# Swapping nanobody side chains against a phage head closure protein

The target, a phage head closure protein from Eubacteriales: MDDEIILIAVKTGTDDIGNPVVVEKTERAVICKVQSVDRQEFFKAGQVGMNPKYRFDTDKVNYNGEELVKYKDKVYGIYRTYERTDSDTIELYAEEKAGVTYVEQDD

The starting nanobody, numbered sequentially along its chain: QVQLVESGGGLVQPGGSLRLSCAASRSISSFFRMGWYRQAPGKERESVASHGSRGVIFYADSVKGRFTISRDNAKNTVYLQMNSLKPEDTAVYYCTTWEHNKPPQSWGQGTQVTVSS

Structure prediction before any mutation:
């Protein structure tokens, strides 16, 4: 049940002509419980063409707003979160990107 | 409740360009993620592009290199610049948002993009 995920954050800057660029990528390994998304979540996300795959349950203190997560050597996009009010747990909802995931900095 | 208004669709020849806009009724900086999906008649919905609040951008493989998602926080507007349009890009395009602790929302009207060969 307990597993490891890598939370991935990017930082932006500007190049010599003012265009936004990714200047830094930070990876942090955290412990989580891996869950499949439930049926209701699957259908709601599917209404907008997303392909949800996992829910990762981890301590709130482990999450710093990262938008990417790596699990079993595959990168997923975190498309929403849910902070439980009755515990120290945050749920991270991750989608499988059909085709290819492209990461680009924007200001 | 947030209101989203899509605009900018139209009829264009292959190789042409269009810019879609999604104007929000409140600050877009409060959304975790905003994006676009499309649906052509008889086809499954396809997520096209999305822009996260921390700057992570996703593109579908079919549009990568041709479409650019961007935002203007001052105008509460997200844009989808569509270049090098192809007939297979013909679809209704919908804007969507993701907020913390809420499921995604869809706005049922969309904007029609037609690329005639």
């Amino acid at each position: 049940m307990d597993d490891e995920i890598i939370l991935i954050a990017v930082k932006t800057g500007t190049d010599d002509i003012g265009n936004p660029v990714v200047v830094e990528k930070t990876e942090r390994a955290v412990i989580c419980k891996v869950q499949s998304v439930d049926r209701q979540e699957f259908f709601k996300a599917g209404q907008v063409g997303m392909n949800p795959k996992y829910r990762f349950d981890t301590d709130k203190v482990n999450y710093n707003g990262e938008e990417l997560v790596k699990y079993k050597d595959k990168v997923y996009g975190i498309y929403r979160t849910y902070e439980r009010t009755d515990s120290d747990t945050i749920e991270l909802y991750a989608e499988e990107k059909a085709g290819v995931t492209y990461v680009e900095q924007d200001d | 409740q947030v209101q989203l208004v899509e605009s900018g669709g139209g009829l264009v020849q292959p190789g042409g360009s269009l810019r879609l806009s999604c104007a929000a009724s409140r600050s877009i900086s409060s959304f975790f993620r905003m994006g676009w999906y499309r649906q052509a008649p008889g086809k499954e919905r396809e997520s096209v592009a999305s822009h996260g609040s921390r700057g992570v951008i996703f593109y579908a493989d079919s549009v990568k290199g041709r479409f650019t998602i961007s935002r203007d926080n001052a105008k509460n507007t997200v844009y989808l610049q569509m270049n090098s349009l192809k007939p297979e890009d013909t679809a209704v395009y919908y804007c969507t948002t993701w907020e913390h602790n809420k499921p995604p929302q869809s706005w049922g009207q969309g904007t029609q993009v037609t690329v005639s060969s």

All structures here are computed, and each verdict on binding is a prediction from the modelled interface, not a measurement.

## CDR3 and the target's helical patch

Q: What does the first trial, T96W in CDR3, do to the starting design?

A: Predicted affinity rises. The threonine touches only target V48, whereas tryptophan reaches both V48 and M50. The larger ring probably covers these two hydrophobic side chains better. The swap is kept.

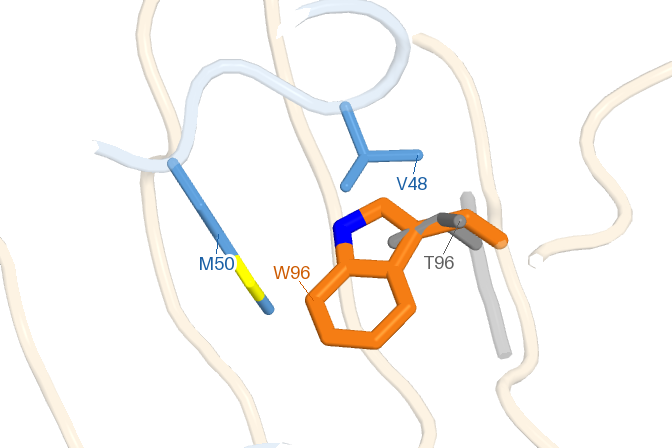
T96W beside target V48 and M50, with the old side chain gray, the new one orange and target residues blue. These views use one predicted model apiece and draw its polar contacts as dashes; a bond that most other predictions lack is treated as absent in the text.

Q: How does S53L in CDR2 fare together with W96T and P104Y in CDR3?

A: Predicted affinity is lower than for the best design so far, so none is kept. L53 preserves the backbone hydrogen bond to target E67, but T96 has no lasting contact and Y104 only grazes target K44. Framework residues R45 and S47 also lose hydrogen bonds to target Q47 and G49. Undoing the tryptophan likely explains part of the drop.

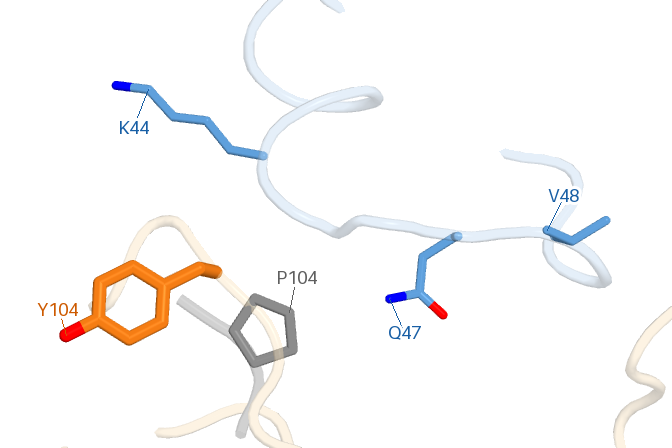
P104Y near target K44, Q47 and V48.

## CDR2 and its neighbouring loops

Q: What happens with G55S and Y59R in CDR2, plus N101F in CDR3?

A: Predicted affinity falls sharply, and the trial is discarded. Beforehand, G55 makes a backbone hydrogen bond with target V103, Y59 rests on target T101, and N101 engages target T81, Y82 and E83. The variant has no reliable modelled pose, so no single swap can be blamed.

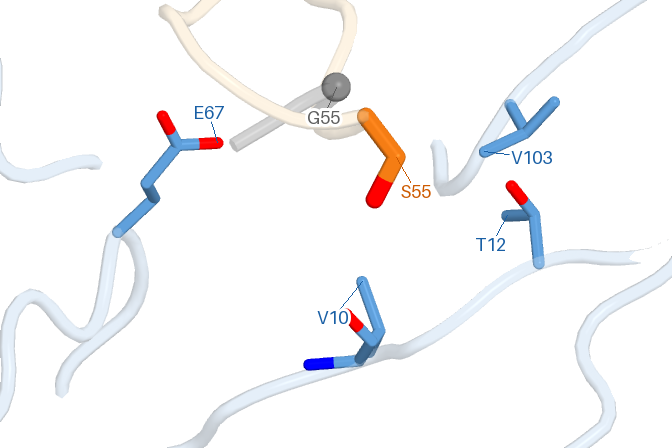
G55S near target V10, T12, E67 and V103.

Q: What about R33F in CDR1 with R54N and G55L in CDR2?

A: The combination is predicted to be strongly deleterious and is dropped. It removes R33's salt bridge to target E67, along with the R54 side chain that lies against target G65 and E67. Losing two positive charges beside a glutamate is a plausible cost, but G55 changes too, and the model finds no convincing placement to inspect.

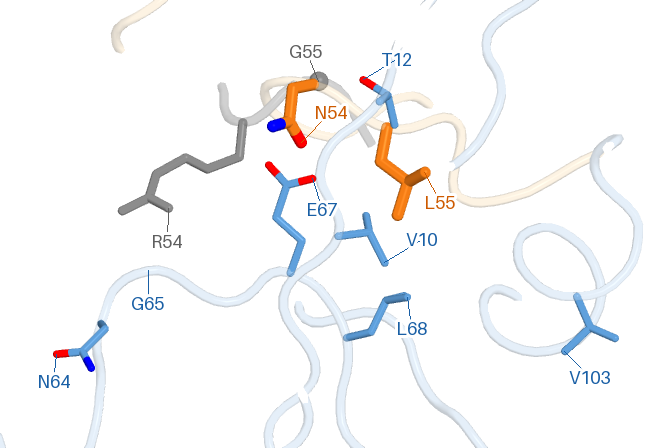
R54N and G55L near target N64, G65, E67 and V103.

Q: How does I57S, in CDR2, compare with the best design so far?

A: It scores above it in the prediction and is carried forward. The isoleucine makes a backbone hydrogen bond with target T101, while the serine hardly meets that residue. These contacts do not explain the gain.

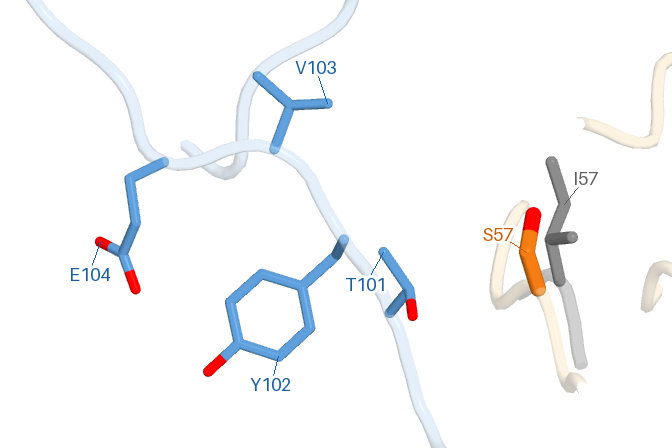
I57S beside target T101, Y102 and V103.

Q: And if the same position changes again, with S57P?

A: The swap is predicted to be neutral, so serine stays. Proline lies against target Y102, binder Y59 also reaches Y102, and binder F32 picks up target T81. Added contacts alone do not guarantee a better prediction.

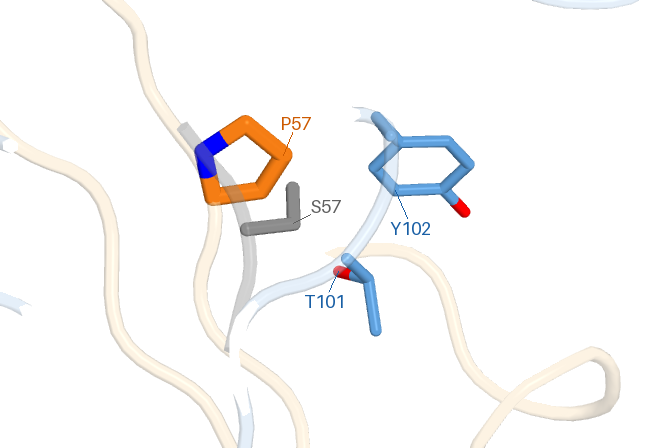
S57P beside target T101 and Y102.

Q: What does R33K do in CDR1?

A: Predicted affinity falls steeply, and arginine is retained. In this model R33 leans on target Y79 and forms a salt bridge with target E95. Lysine still touches Y79 and hydrogen-bonds to the backbone of target I78, but the bridge is gone. Arginine's longer reach and broad charged tip may matter as much as its charge.

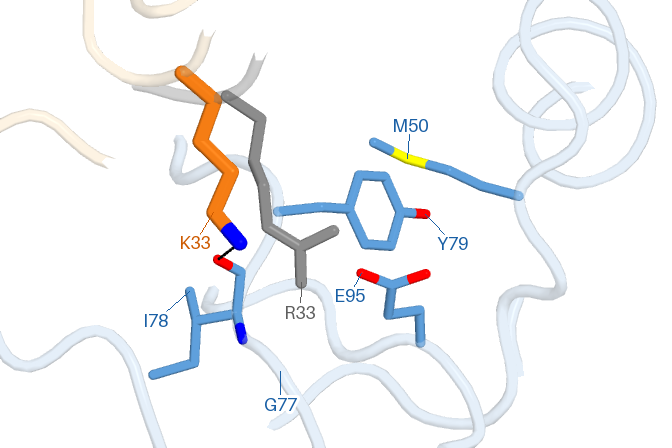
R33K among target I78, Y79 and E95.

Q: How do three CDR2 swaps, S53G, G55T and S57R, fare together?

A: Predicted affinity is far lower, and all three are set aside. Before the swaps, the S53 backbone bonds to target E67, while G55 and S57 only brush target E67 and T101. Afterwards there is no dependable pose. The loop may need glycine's backbone freedom at 55, though this trial cannot isolate that.

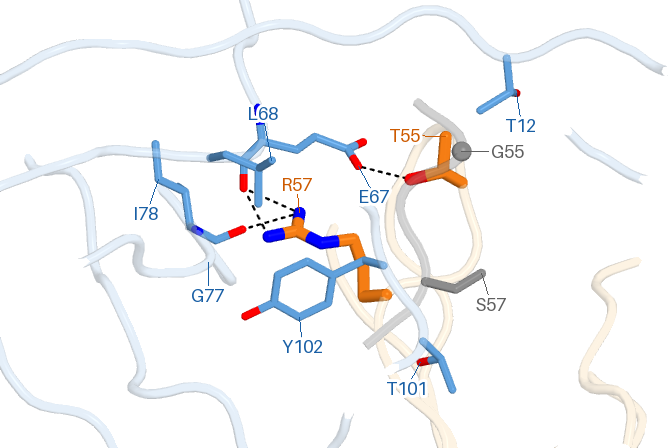
S57R and G55T near target E67, L68, T101 and Y102.

## The aromatic side chains and their surroundings

Q: What comes of W96I, W98F and S106L, all in CDR3?

A: The trio is predicted to be deleterious and is not adopted. I96 keeps target V48 but misses M50. F98 holds target M50 and Y79 but gives up A45 and R80. L106 settles against V48, while binder P104 loses both K44 and V48. Thinner coverage of this patch is a possible cause.

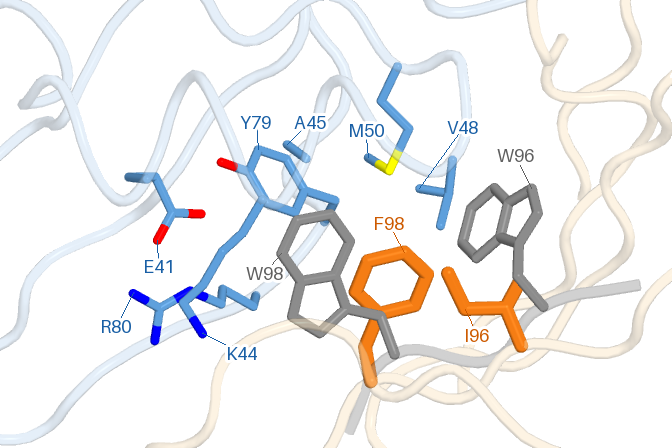
W98F and W96I near target A45, V48, M50, Y79 and R80.

Q: What if F32I in CDR1 accompanies G52H and G55Y in CDR2?

A: The variant is predicted to score far below the best design so far, which stands. F32 had rested on target I78, Y79 and R80, and both glycines had sat at the edge of contact with target E67. Two new rings could crowd the loop, but with no trustworthy pose this remains a guess.

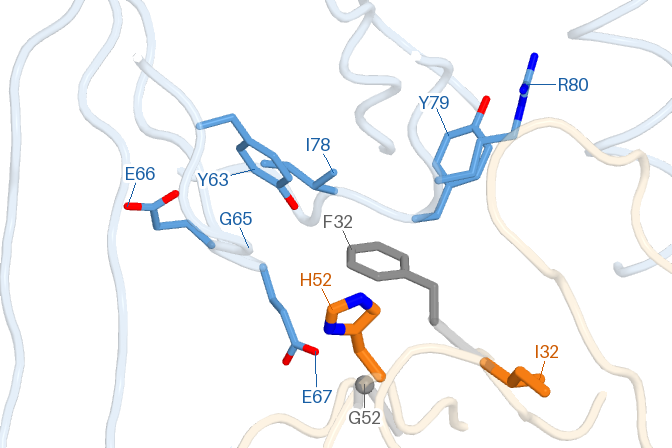
F32I and G52H near target E67, I78, Y79 and R80, with the variant laid onto the earlier design's pose.

Q: What is the effect of combining S53R, S57P and Y59I in CDR2?

A: Predicted affinity is higher, and all three are carried forward. R53 keeps the backbone bond to target E67. P57 nestles against target T12, P20 and Y102, and its backbone hydrogen-bonds to Y102. Where Y59 touched target T101, I59 meets P20 and makes a backbone bond with G99. Proline alone was neutral, so the gain seems to need at least one of its partners, perhaps by reseating the loop.

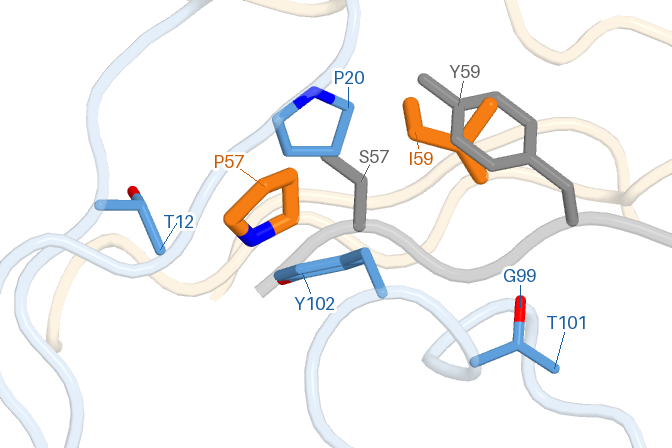
S57P and Y59I beside target T12, P20, G99 and Y102.

Q: What does F32E do in CDR1?

A: Predicted affinity falls a long way, so phenylalanine stays. Its ring spans the target strand from I78 to T81. Glutamate keeps R80 and T81 and adds hydrogen bonds to T81, but leaves I78 and Y79, while binder P57 loses target T12 and Y102. The new polar bonds apparently cannot replace the ring's nonpolar packing.

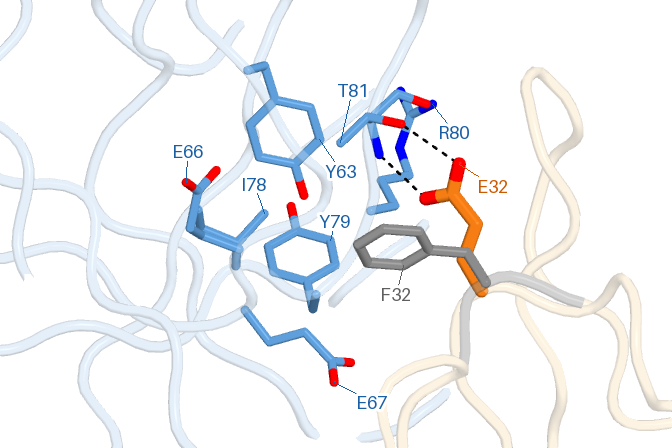
F32E beside target I78, Y79, R80 and T81.

Q: How does W98I, in CDR3, fare alone?

A: It is predicted to be beneficial and joins the best design so far. Isoleucine gives up target A45 but keeps M50, Y79 and R80. Binder P104 regains target V48, although binder H100 and N101 lose hydrogen bonds to target T81. A compact hydrophobic side chain may let the loop settle better here.

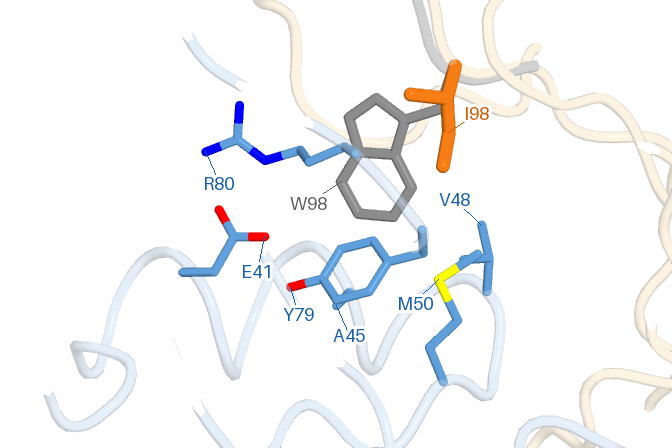
W98I among target A45, V48, M50, Y79 and R80.

## The loops around the target's central strand

Q: What happens with F58L in CDR2?

A: Predicted affinity is much lower, and the swap is rejected. Phenylalanine touches target G77, I78, A98 and V100, whereas leucine reaches only A98. Binder R54 and I59 also lose contact with target G65 and P20, respectively. Leucine seems too small to fill this site and steady the loop.

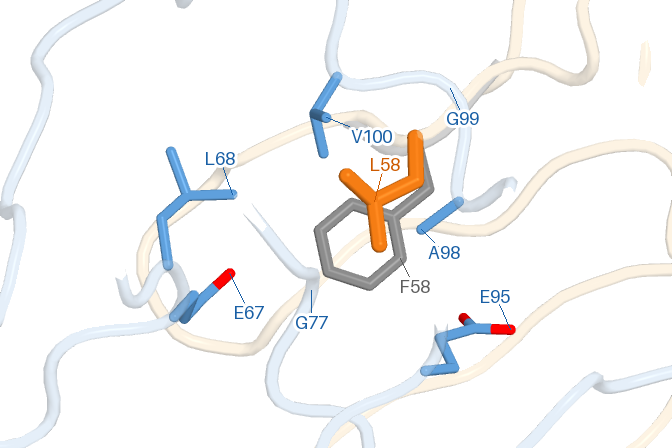
F58L near target G77, A98 and V100.

Q: How does P57A in CDR2 fare alongside W96T and I98W in CDR3?

A: The set is predicted to be strongly deleterious and is left behind. A57 trades proline's contacts with target T12, P20 and Y102 for a backbone bond with V103. T96 loses target M50, and W98 lacks isoleucine's contact with R80. Two of these swaps reverse earlier gains, so alanine's share is unclear.

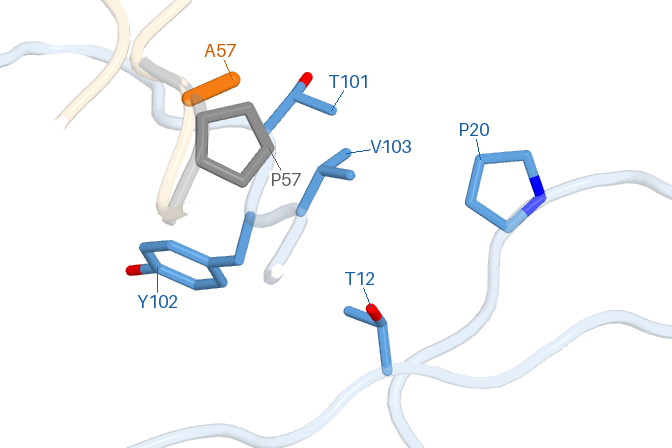
P57A near target T12, P20, Y102 and V103.

Q: What does R33K do now that CDR2 and CDR3 have changed?

A: Predicted affinity again falls sharply, and arginine remains. This time R33's salt bridge is with target E67. Lysine forfeits it, once more contacting Y79 and the I78 backbone, and binder P57 loses target T12 and its bond to Y102. Both lysine trials suggest that this position needs to reach a glutamate.

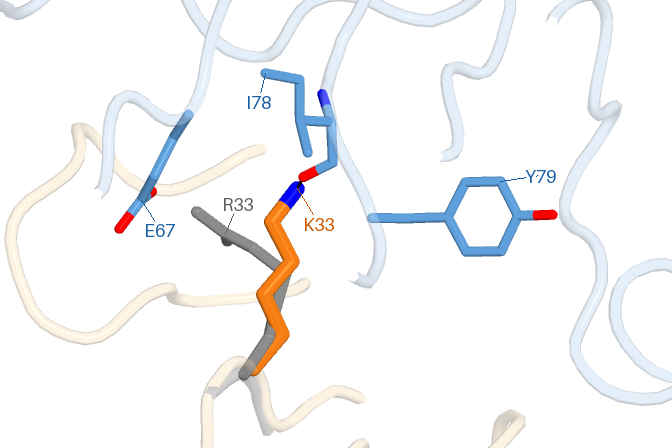
R33K beside target E67, I78 and Y79.

## What this target wants

The best design overall carries S53R, I57P, Y59I, T96W and W98I. Its modelled interface is confident, and its predicted affinity is far higher than that of the start.

Its sequence: QVQLVESGGGLVQPGGSLRLSCAASRSISSFFRMGWYRQAPGKERESVASHGRRGVPFIADSVKGRFTISRDNAKNTVYLQMNSLKPEDTAVYYCWTIEHNKPPQSWGQGTQVTVSS

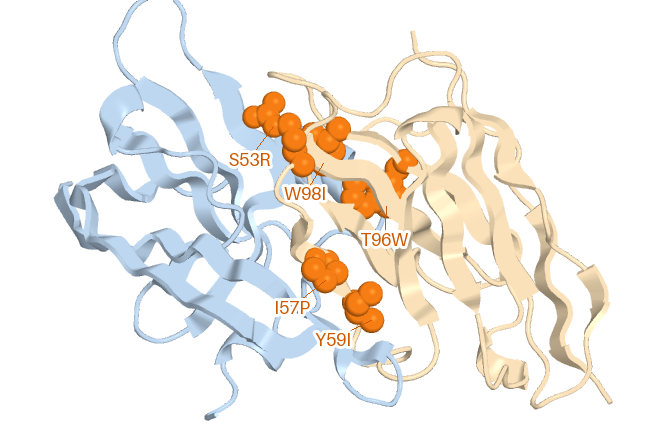
The whole final complex, with the target pale blue, the binder pale orange and side chains that differ from the start as orange spheres.

The predictions favor hydrophobic cover in three places. Around target V48, M50 and Y79, they prefer a large tryptophan at binder 96 and a compact isoleucine at 98. Along target I78 to T81, they favor phenylalanine at 32 over glutamate. Between target G77 and V100, they favor phenylalanine at 58 over leucine.

Near target E67, they favor arginine at binder 33, with the backbones of R53 and R54 adding hydrogen bonds. P57 and I59 cover the surface around target P20, though their benefit appears only as a package with R53.

The predictions argue against lysine at 33, a negative charge at 32, and smaller side chains at 58 or 96. Replacing binder G55 also looks risky: every such variant lacks a reliable pose, although each carries other swaps too.